The target is the DNA mismatch repair protein MutS from Spirochaetota.

Target sequence: MRFSSSGRVRVDEPGVFRIEPGEELDLHHFSPRDAKNLVVDFIDDARAKGLARVRIVHGRGRSVLKSITLAALAAHPAVLSFHDDKANWGATIVHINIDK

Starting nanobody, numbered sequentially along the chain: QVQLVESGGGLVQAGGSLTLSCVASGRTFGLTVMGWFRQAPGKEREFVAAIYLRIGITNYADSVKGRFTISRDDAKNTVYLQMNSLKPEETAVYYCAAADFASRFDSPESYDYWGQGTQVTVSS

Here is the predicted structure of the unmutated complex.
């Protein structure tokens, strides 16, 4: 909790998660054949940087990109869990084990 | 910080070739992607090509596929853009860009570091 010069308390909204640069991978413009390797590389990089939560944009529904992404996440040893992004069903939120 | 320095620009006739280089220096160990953008007078900066440094995946704008090739030399922290069969409309300042990780390879907003640019002029 931090006080401003006016004495007002500034807080982030509870439950609102912000995605910083480097915390999101957007697969829309990649070939589906590259998607698995990109997802794995992104998760490995995020883990190395200590990022416990990231977002992957792949498209809504039963898209090829979504299928490949979810399979890669399910198989990745550092992934604790993943779920649809409530604000964008074309994206997945990923929780990463950053303990080592 | 990361500094990017482009070179290899110049004047070339339509149908000719040029190779651009981009040397990265500073704290480069965290970079995962480097790319090229270009900006013609009065236009917005547009994507040309990108390479994901650890996995070698490359991406190109549709307008340059088959004519341009992006490659890297990890030992020199250098990325190259070989441009063949150049067209007059490809006259622009070409910028090198790099990021810790680009959310979208084709979006300038996804890149953290930029070079000063190198002029490419293609005469008809």
């Amino acid at each position: 909790m931090r006080f401003s010069s006016s004495g007002r308390v500034r807080v982030d909204e509870p439950g609102v998660f912000r995605i910083e640069p480097g915390e999101e991978l957007d697969l829309h413009h990649f070939s589906p054949r590259d998607a698995k390797n990109l997802v794995v590389d992104f998760i490995d990089d995020a883990r190395a940087k200590g990022l416990a939560r990231v977002r992957i944009v792949h498209g809504r529904g039963r898209s090829v990109l979504k299928s490949i992404t979810l399979a890669a996440l399910a198989a990745h040893p550092a992934v604790l869990s993943f779920h649809d992004d409530k604000a964008n069903w074309g994206a997945t939120i990923v929780h990463i084990n950053i303990d080592k | 910080q990361v500094q990017l320095v482009e070179s290899g620009g110049g004047l070339v006739q339509a149908g000719g070739s040029l190779t651009l280089s981009c040397v990265a220096s500073g704290r480069t160990f965290g970079l995962t992607v480097m790319g090229w953008f270009r900006q013609a007078p009065g236009k917005e900066r547009e994507f040309v090509a990108a390479i994901y440094l650890r996995i070698g995946i490359t991406n190109y704008a549709d307008s340059v596929k088959g004519r341009f090739t992006i490659s890297r030399d990890d030992a020199k922290n250098t990325v190259y853009l070989q441009m063949n069969s150049l067209k007059p409309e490809e006259t622009a300042v070409y910028y090198c860009a790099a990021a810790d990780f680009a959310s979208r390879f084709d979006s300038p907003e996804s890149y953290d570091y930029w070079g000063q640019g190198t002029q490419v002029t293609v005469s008809s």

The structures and rankings here all come from computer predictions, not from measurements of binding.

The first mutant combines D100K, R104Y and F105Q in the nanobody's CDR3, and it ranks lower than the starting sequence. Before the change, the backbone of Asp100 hydrogen-bonds to target Lys49, Arg104 forms a salt bridge with target Asp26 and a hydrogen bond with His29, and Phe105 rests against target His29 and Phe30. The mutant cannot be placed reliably on the target, and the loss cannot be assigned to any one replacement.

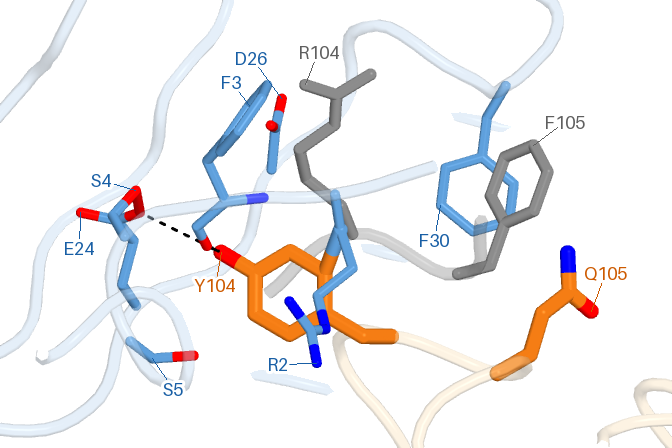
R104Y and F105Q are shown near target Glu24, Asp26 and Phe30, with old side chains in gray, new ones in orange and target residues in blue. Throughout, dashed lines are the polar contacts of just the one model drawn; the text follows the consensus of the predictions, so the two can differ.

A102S, also in CDR3, is expected to help greatly. Neither alanine nor serine keeps a steady contact with the target in this pose, but the neighboring binder residue Ser103 gains packing against target Asp26 and a hydrogen bond to its backbone. The benefit may therefore be indirect, through the shape of the loop. This mutant becomes the parent sequence, the design on which further replacements are made and against which they are judged.

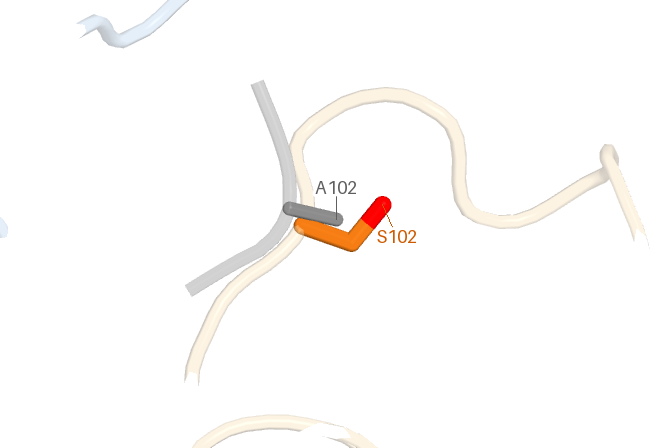
A102S is shown, with no target residue near enough to draw.

Together, I57V, D100L and R104S rank far lower. In the parent sequence, Ile57 of CDR2 lies against target Asp34 and Leu38, the Asp100 backbone bonds to target Lys49, and Arg104 engages target His29. The mutant has no dependable pose to show which change matters.

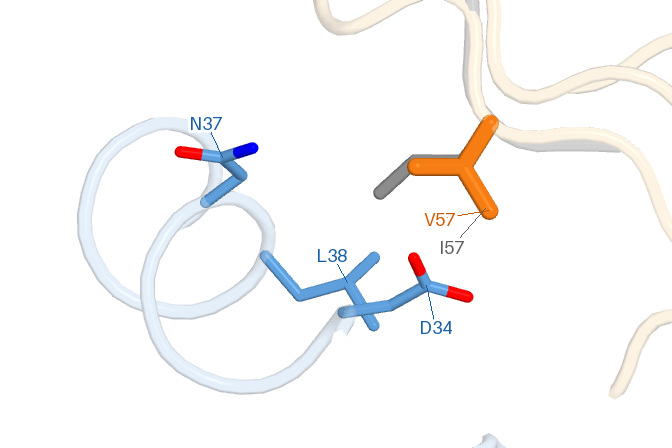
I57V is overlaid on the parent's pose, beside target Asp34, Asn37 and Leu38.

T32Y in CDR1 is expected to hurt badly. Thr32 only grazes target Asp45 and Lys49, and with tyrosine there is no convincing model of the complex. A large aromatic ring probably does not fit beside these charged residues.

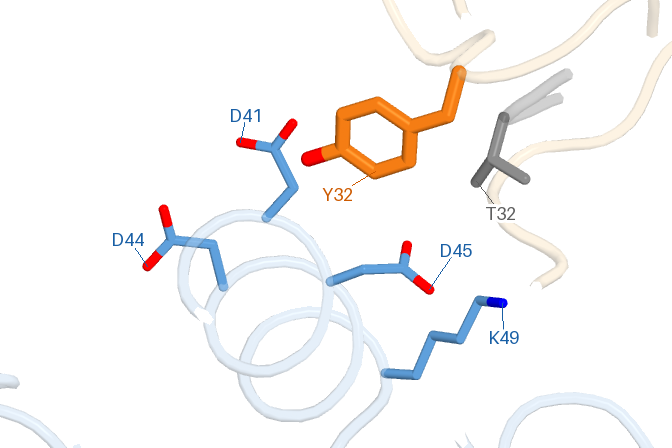
T32Y is shown with target Asp41, Asp44, Asp45 and Lys49.

On its own, D100L ranks far below the parent sequence, and its pose is uncertain. Asp100 bonds to target Lys49 through its backbone, which leucine also has, so that contact does not explain the drop. The acidic side chain may support the loop's shape or complement the nearby positive charge. This replacement could be enough to account for the earlier triple mutant that contains it.

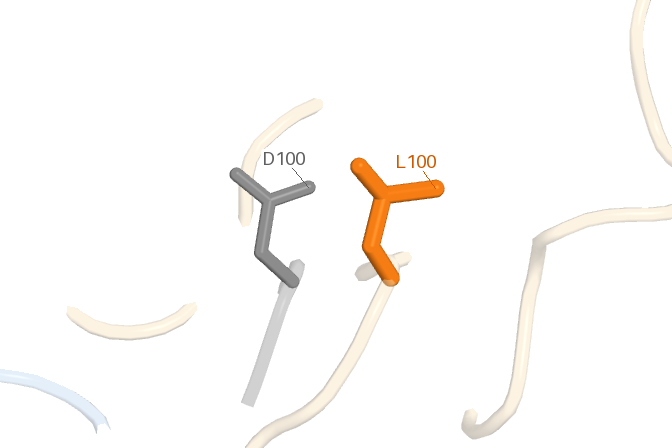
D100L is shown, with no target residue within drawing range.

The mutant carrying T32S, I57V and A99K ranks higher and becomes the parent sequence. Ser32 hydrogen-bonds to target Asp45 and Lys49, which threonine only brushed. Val57 keeps the contacts with target Asp34 and Leu38 and also reaches Phe30, while position 99 in CDR3 has no lasting contact before or after.

The nanobody also shifts on the target. Its Gly30 backbone now bonds to target Lys49, and its Tyr52 gains packing against target Leu25 and Leu38. In exchange, binder Phe101 leaves target Leu25, and binder Ser103 gives up its recent gains with target Asp26. The new Ser32 bonds are a plausible source of the benefit, but the three replacements cannot be separated.

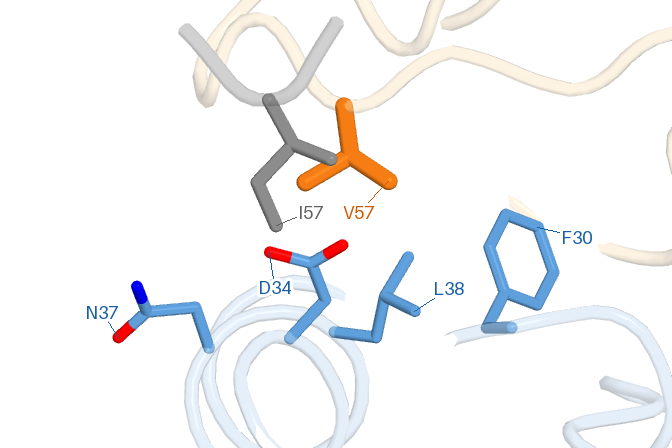
I57V is shown with target Phe30, Asp34, Asn37 and Leu38.

D106N in CDR3 is expected to hurt. Asp106 has no stable partner on the target, and asparagine merely skims target His29. The replacement removes a negative charge, but the contacts offer no clear reason for the decline.

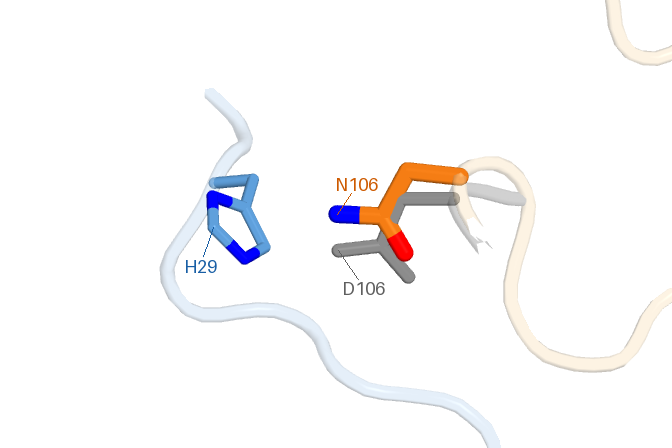
D106N is shown beside target His29.

With I55L in CDR2, the ranking is essentially unchanged, and the parent sequence keeps isoleucine. Both side chains lie against target Asn37, Leu38 and Asp41, suggesting that this helical surface accepts either hydrophobic shape. The bond from binder Gly30 to target Lys49 disappears without evident cost.

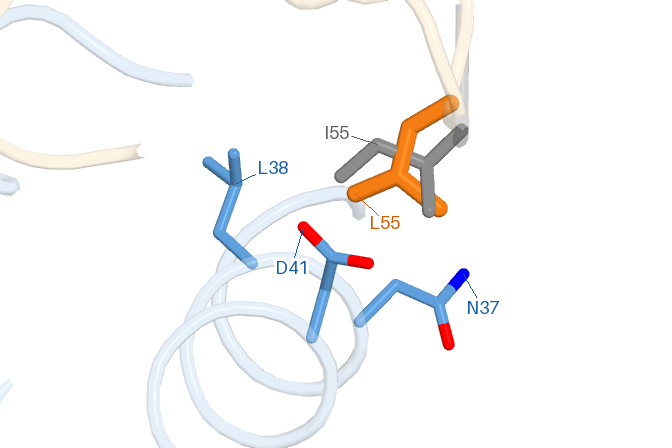
I55L is shown with target Asn37, Leu38 and Asp41.

S102L ranks much lower. Since the shift in pose, Ser102 hydrogen-bonds to target Asp45 through both its backbone and its hydroxyl. Leucine removes the hydroxyl and puts nonpolar bulk next to a carboxylate, which may be why no reliable pose emerges. A position that once had no steady contacts is now part of the interface.

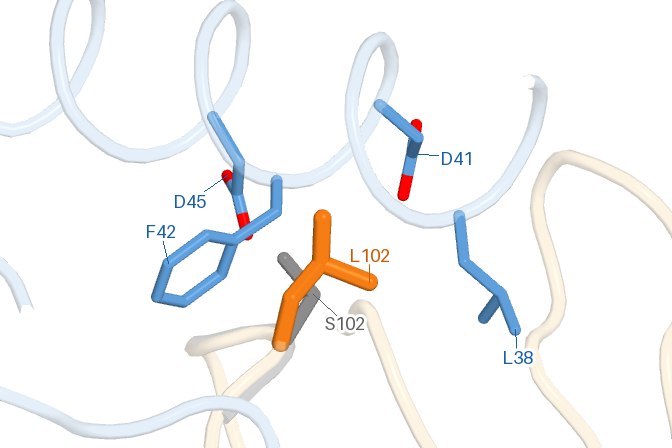
S102L is overlaid on the parent's pose, among target Leu38, Asp41, Phe42 and Asp45.

Combining D100R, S102M and F105Q is expected to hurt severely. These replacements reverse a charge near target Lys49, remove the hydroxyl that bonds to target Asp45, and take away the ring that meets target His29 and Phe30. Any of them could contribute, and the mutant's placement is too uncertain to say more.

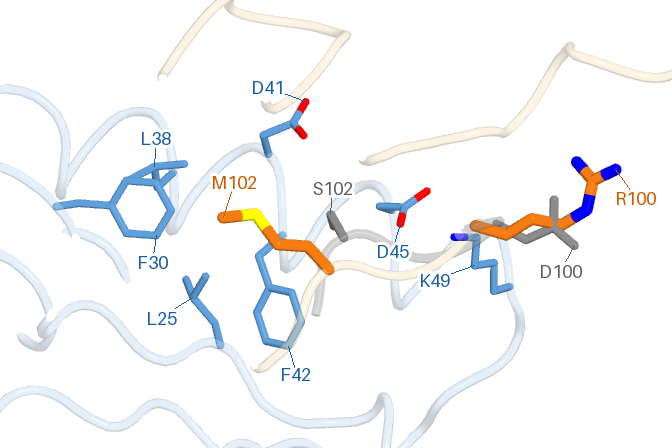
S102M and D100R are shown with target residues including Leu38, Phe42, Asp45 and Lys49.

S102A, a return to the original residue, ranks far lower. Alanine keeps the backbone bond to target Asp45 and touches Asp41, but cannot make the side-chain bond. Binder Gly30 and Ser32 also lose their bonds to target Lys49, and Tyr52 parts from target Leu25. New contacts, including a salt bridge from binder Asp100 to target Lys49, do not compensate. Since both small alanine and bulky leucine fare poorly, the serine hydroxyl itself appears to matter.

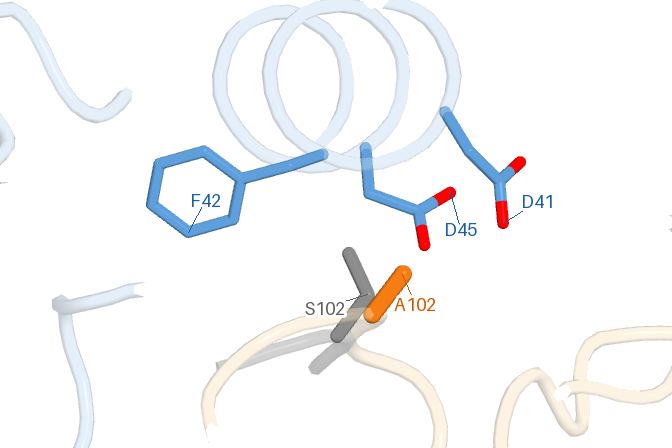
S102A is shown with target Asp41, Phe42 and Asp45.

The F105W mutant also falls far down the ranking. Tryptophan retains the packing against target His29 and Phe30 and adds a hydrogen bond to the target's Asp26 backbone, while binder Asn59 picks up contact with His29. However, binder Ser32 loses its bond to target Lys49, and binder Arg54 its packing against target Asp41. The larger ring may make its local gains at the expense of the fit elsewhere.

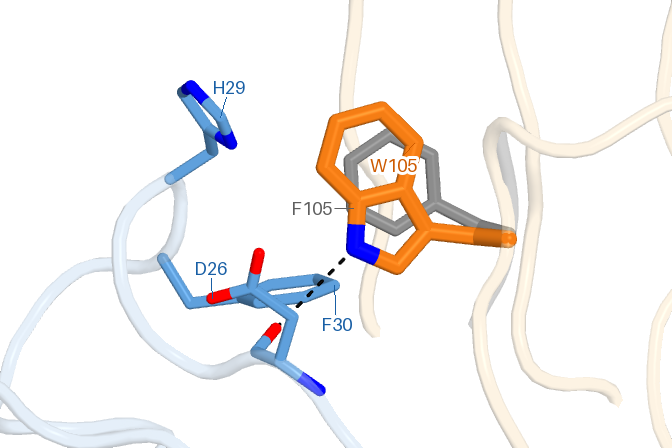
F105W is shown with target Asp26, His29 and Phe30.

R104S alone is expected to help, and it joins the parent sequence. In the current pose, Arg104 has a backbone-to-backbone hydrogen bond and a salt bridge with target Glu24. Serine keeps the former and trades the latter for hydrogen bonds to the backbone of target Glu24 and Asp26. A short hydroxyl side chain seems to suit this strand better than a long, flexible, charged one. The same replacement appeared earlier alongside D100L, a reminder that a low-ranking combination says little about each member.

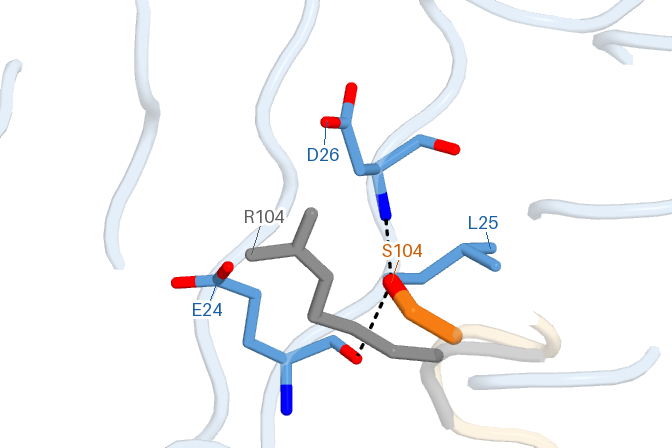
R104S is shown with target Glu24, Leu25 and Asp26.

F101H in CDR3 ranks far lower than the new parent sequence. Phe101 nestles among target Glu23, Phe42, Asp45, Ala46 and Leu51, whereas histidine reaches only Glu23 and Lys49. The pose moves, costing binder Gly30 and Ser32 their bonds to target Lys49, and binder Arg54 its packing against target Asp41. The smaller, more polar ring is probably a poor match for this partly hydrophobic pocket.

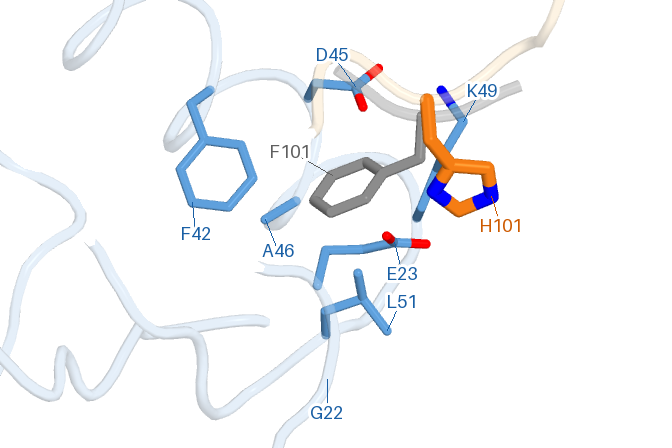
F101H is shown with target Glu23, Phe42, Asp45, Ala46, Lys49 and Leu51.

S32E is expected to hurt a great deal. Ser32 bonds to both Asp45 and Lys49 of the target, and the glutamate mutant finds no trustworthy pose. Repulsion from Asp45 is one likely factor, and the earlier tyrosine result suggests that space is limited too.

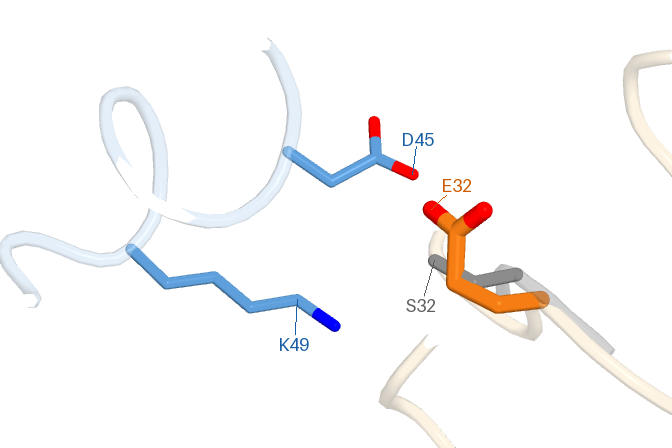
S32E is shown with target Asp45 and Lys49.

S104T ranks about level with the parent sequence and is not carried forward. Threonine preserves serine's hydrogen bonds to the backbone of target Glu24 and Asp26 and adds packing against Asp26. The shared hydroxyl seems to count for more than the extra methyl group.

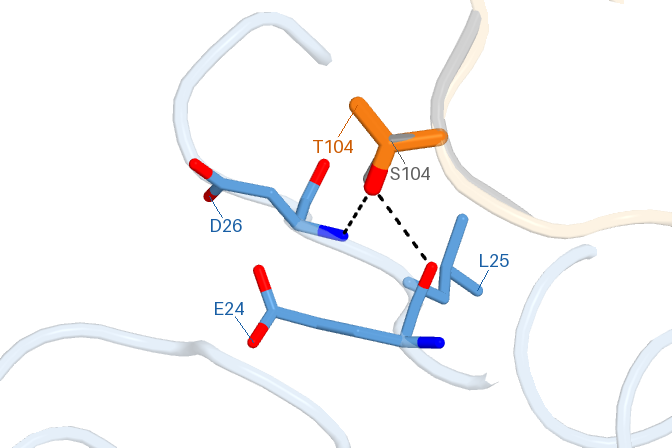
S104T is shown with target Glu24, Leu25 and Asp26.

A mutant with G30E, S104V and D106S ranks much lower. In CDR1, Glu30 loses glycine's backbone bond to target Lys49 and hardly reaches that residue. Val104 keeps the backbone pairing with target Glu24 but has no hydroxyl for the other bonds, and Ser106 loses a faint contact with target His29. The missing hydrogen bonds are a reasonable explanation, though no one replacement is isolated.

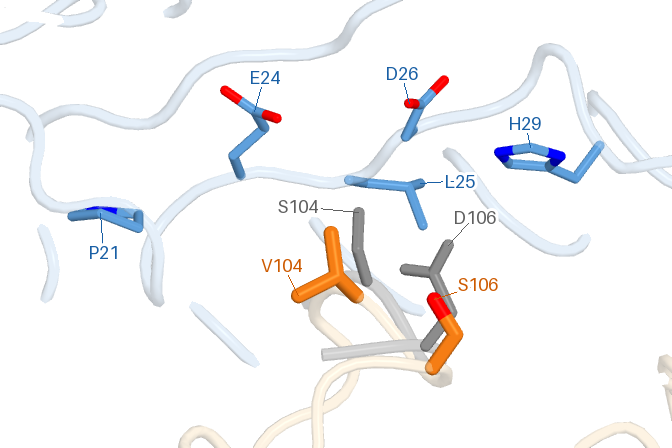
S104V and D106S are shown with target Glu24, Leu25, Asp26 and His29.

I55V is expected to make little difference, so isoleucine stays. The shorter valine still meets target Asn37 and Asp41 but no longer reaches Leu38. Taken with the leucine result, this suggests that position 55 tolerates several aliphatic shapes.

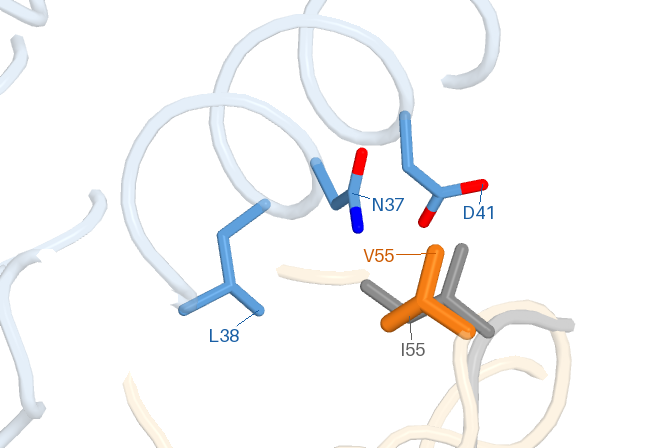
I55V is shown with target Asn37, Leu38 and Asp41.

S103E in CDR3 ranks far lower. Like serine, glutamate touches target Gly22 and bonds to its backbone, and it also reaches Pro21. But the pose changes, and binder Phe101 loses contact with target Phe42, Asp45 and Ala46. Accommodating a longer, negative side chain by this acidic target loop may pull Phe101 out of its pocket.

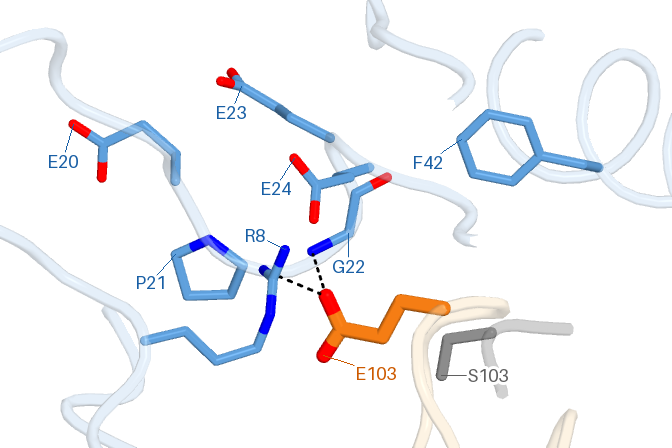
S103E is shown with target residues including Glu20, Pro21, Gly22, Glu23 and Phe42.

The best design overall carries T32S, I57V, A99K, A102S and R104S. It ranks far higher than the starting nanobody, and its interface is predicted with confidence.

Final sequence: QVQLVESGGGLVQAGGSLTLSCVASGRTFGLSVMGWFRQAPGKEREFVAAIYLRIGVTNYADSVKGRFTISRDDAKNTVYLQMNSLKPEETAVYYCAAKDFSSSFDSPESYDYWGQGTQVTVSS

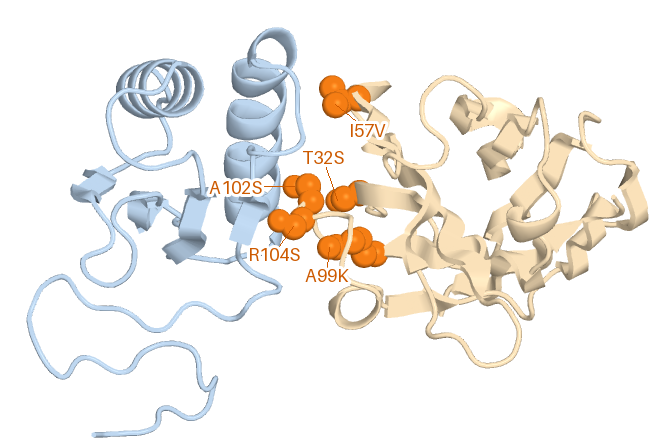
The whole final complex is shown with the target in pale blue, the binder in pale orange and the side chains that differ from the start as orange spheres.

Against this target, the predictions favor small hydroxyl side chains at the polar contacts. Binder Ser32 bonds to target Asp45 and Lys49, Ser102 to target Asp45, Ser103 to the backbone of target Gly22, and serine or threonine at 104 to the backbone of target Glu24 and Asp26. They also favor phenylalanine at binder position 101, against target Phe42, Ala46 and Leu51, and at 105, against target His29 and Phe30. In CDR2, Tyr52, Val57 and an aliphatic residue at 55 cover the patch around target Phe30 and Leu38. Binder Arg54 forms salt bridges with target Asp41 and Asp45, although neither it nor Tyr52 is tested by replacement.

The predictions disfavor bulky or acidic residues at binder position 32, loss of the hydroxyl at 102, glutamate at 103, histidine at 101 and tryptophan at 105. They also favor keeping the binder's Asp100 and Asp106, even though neither side chain has an evident partner in the final model.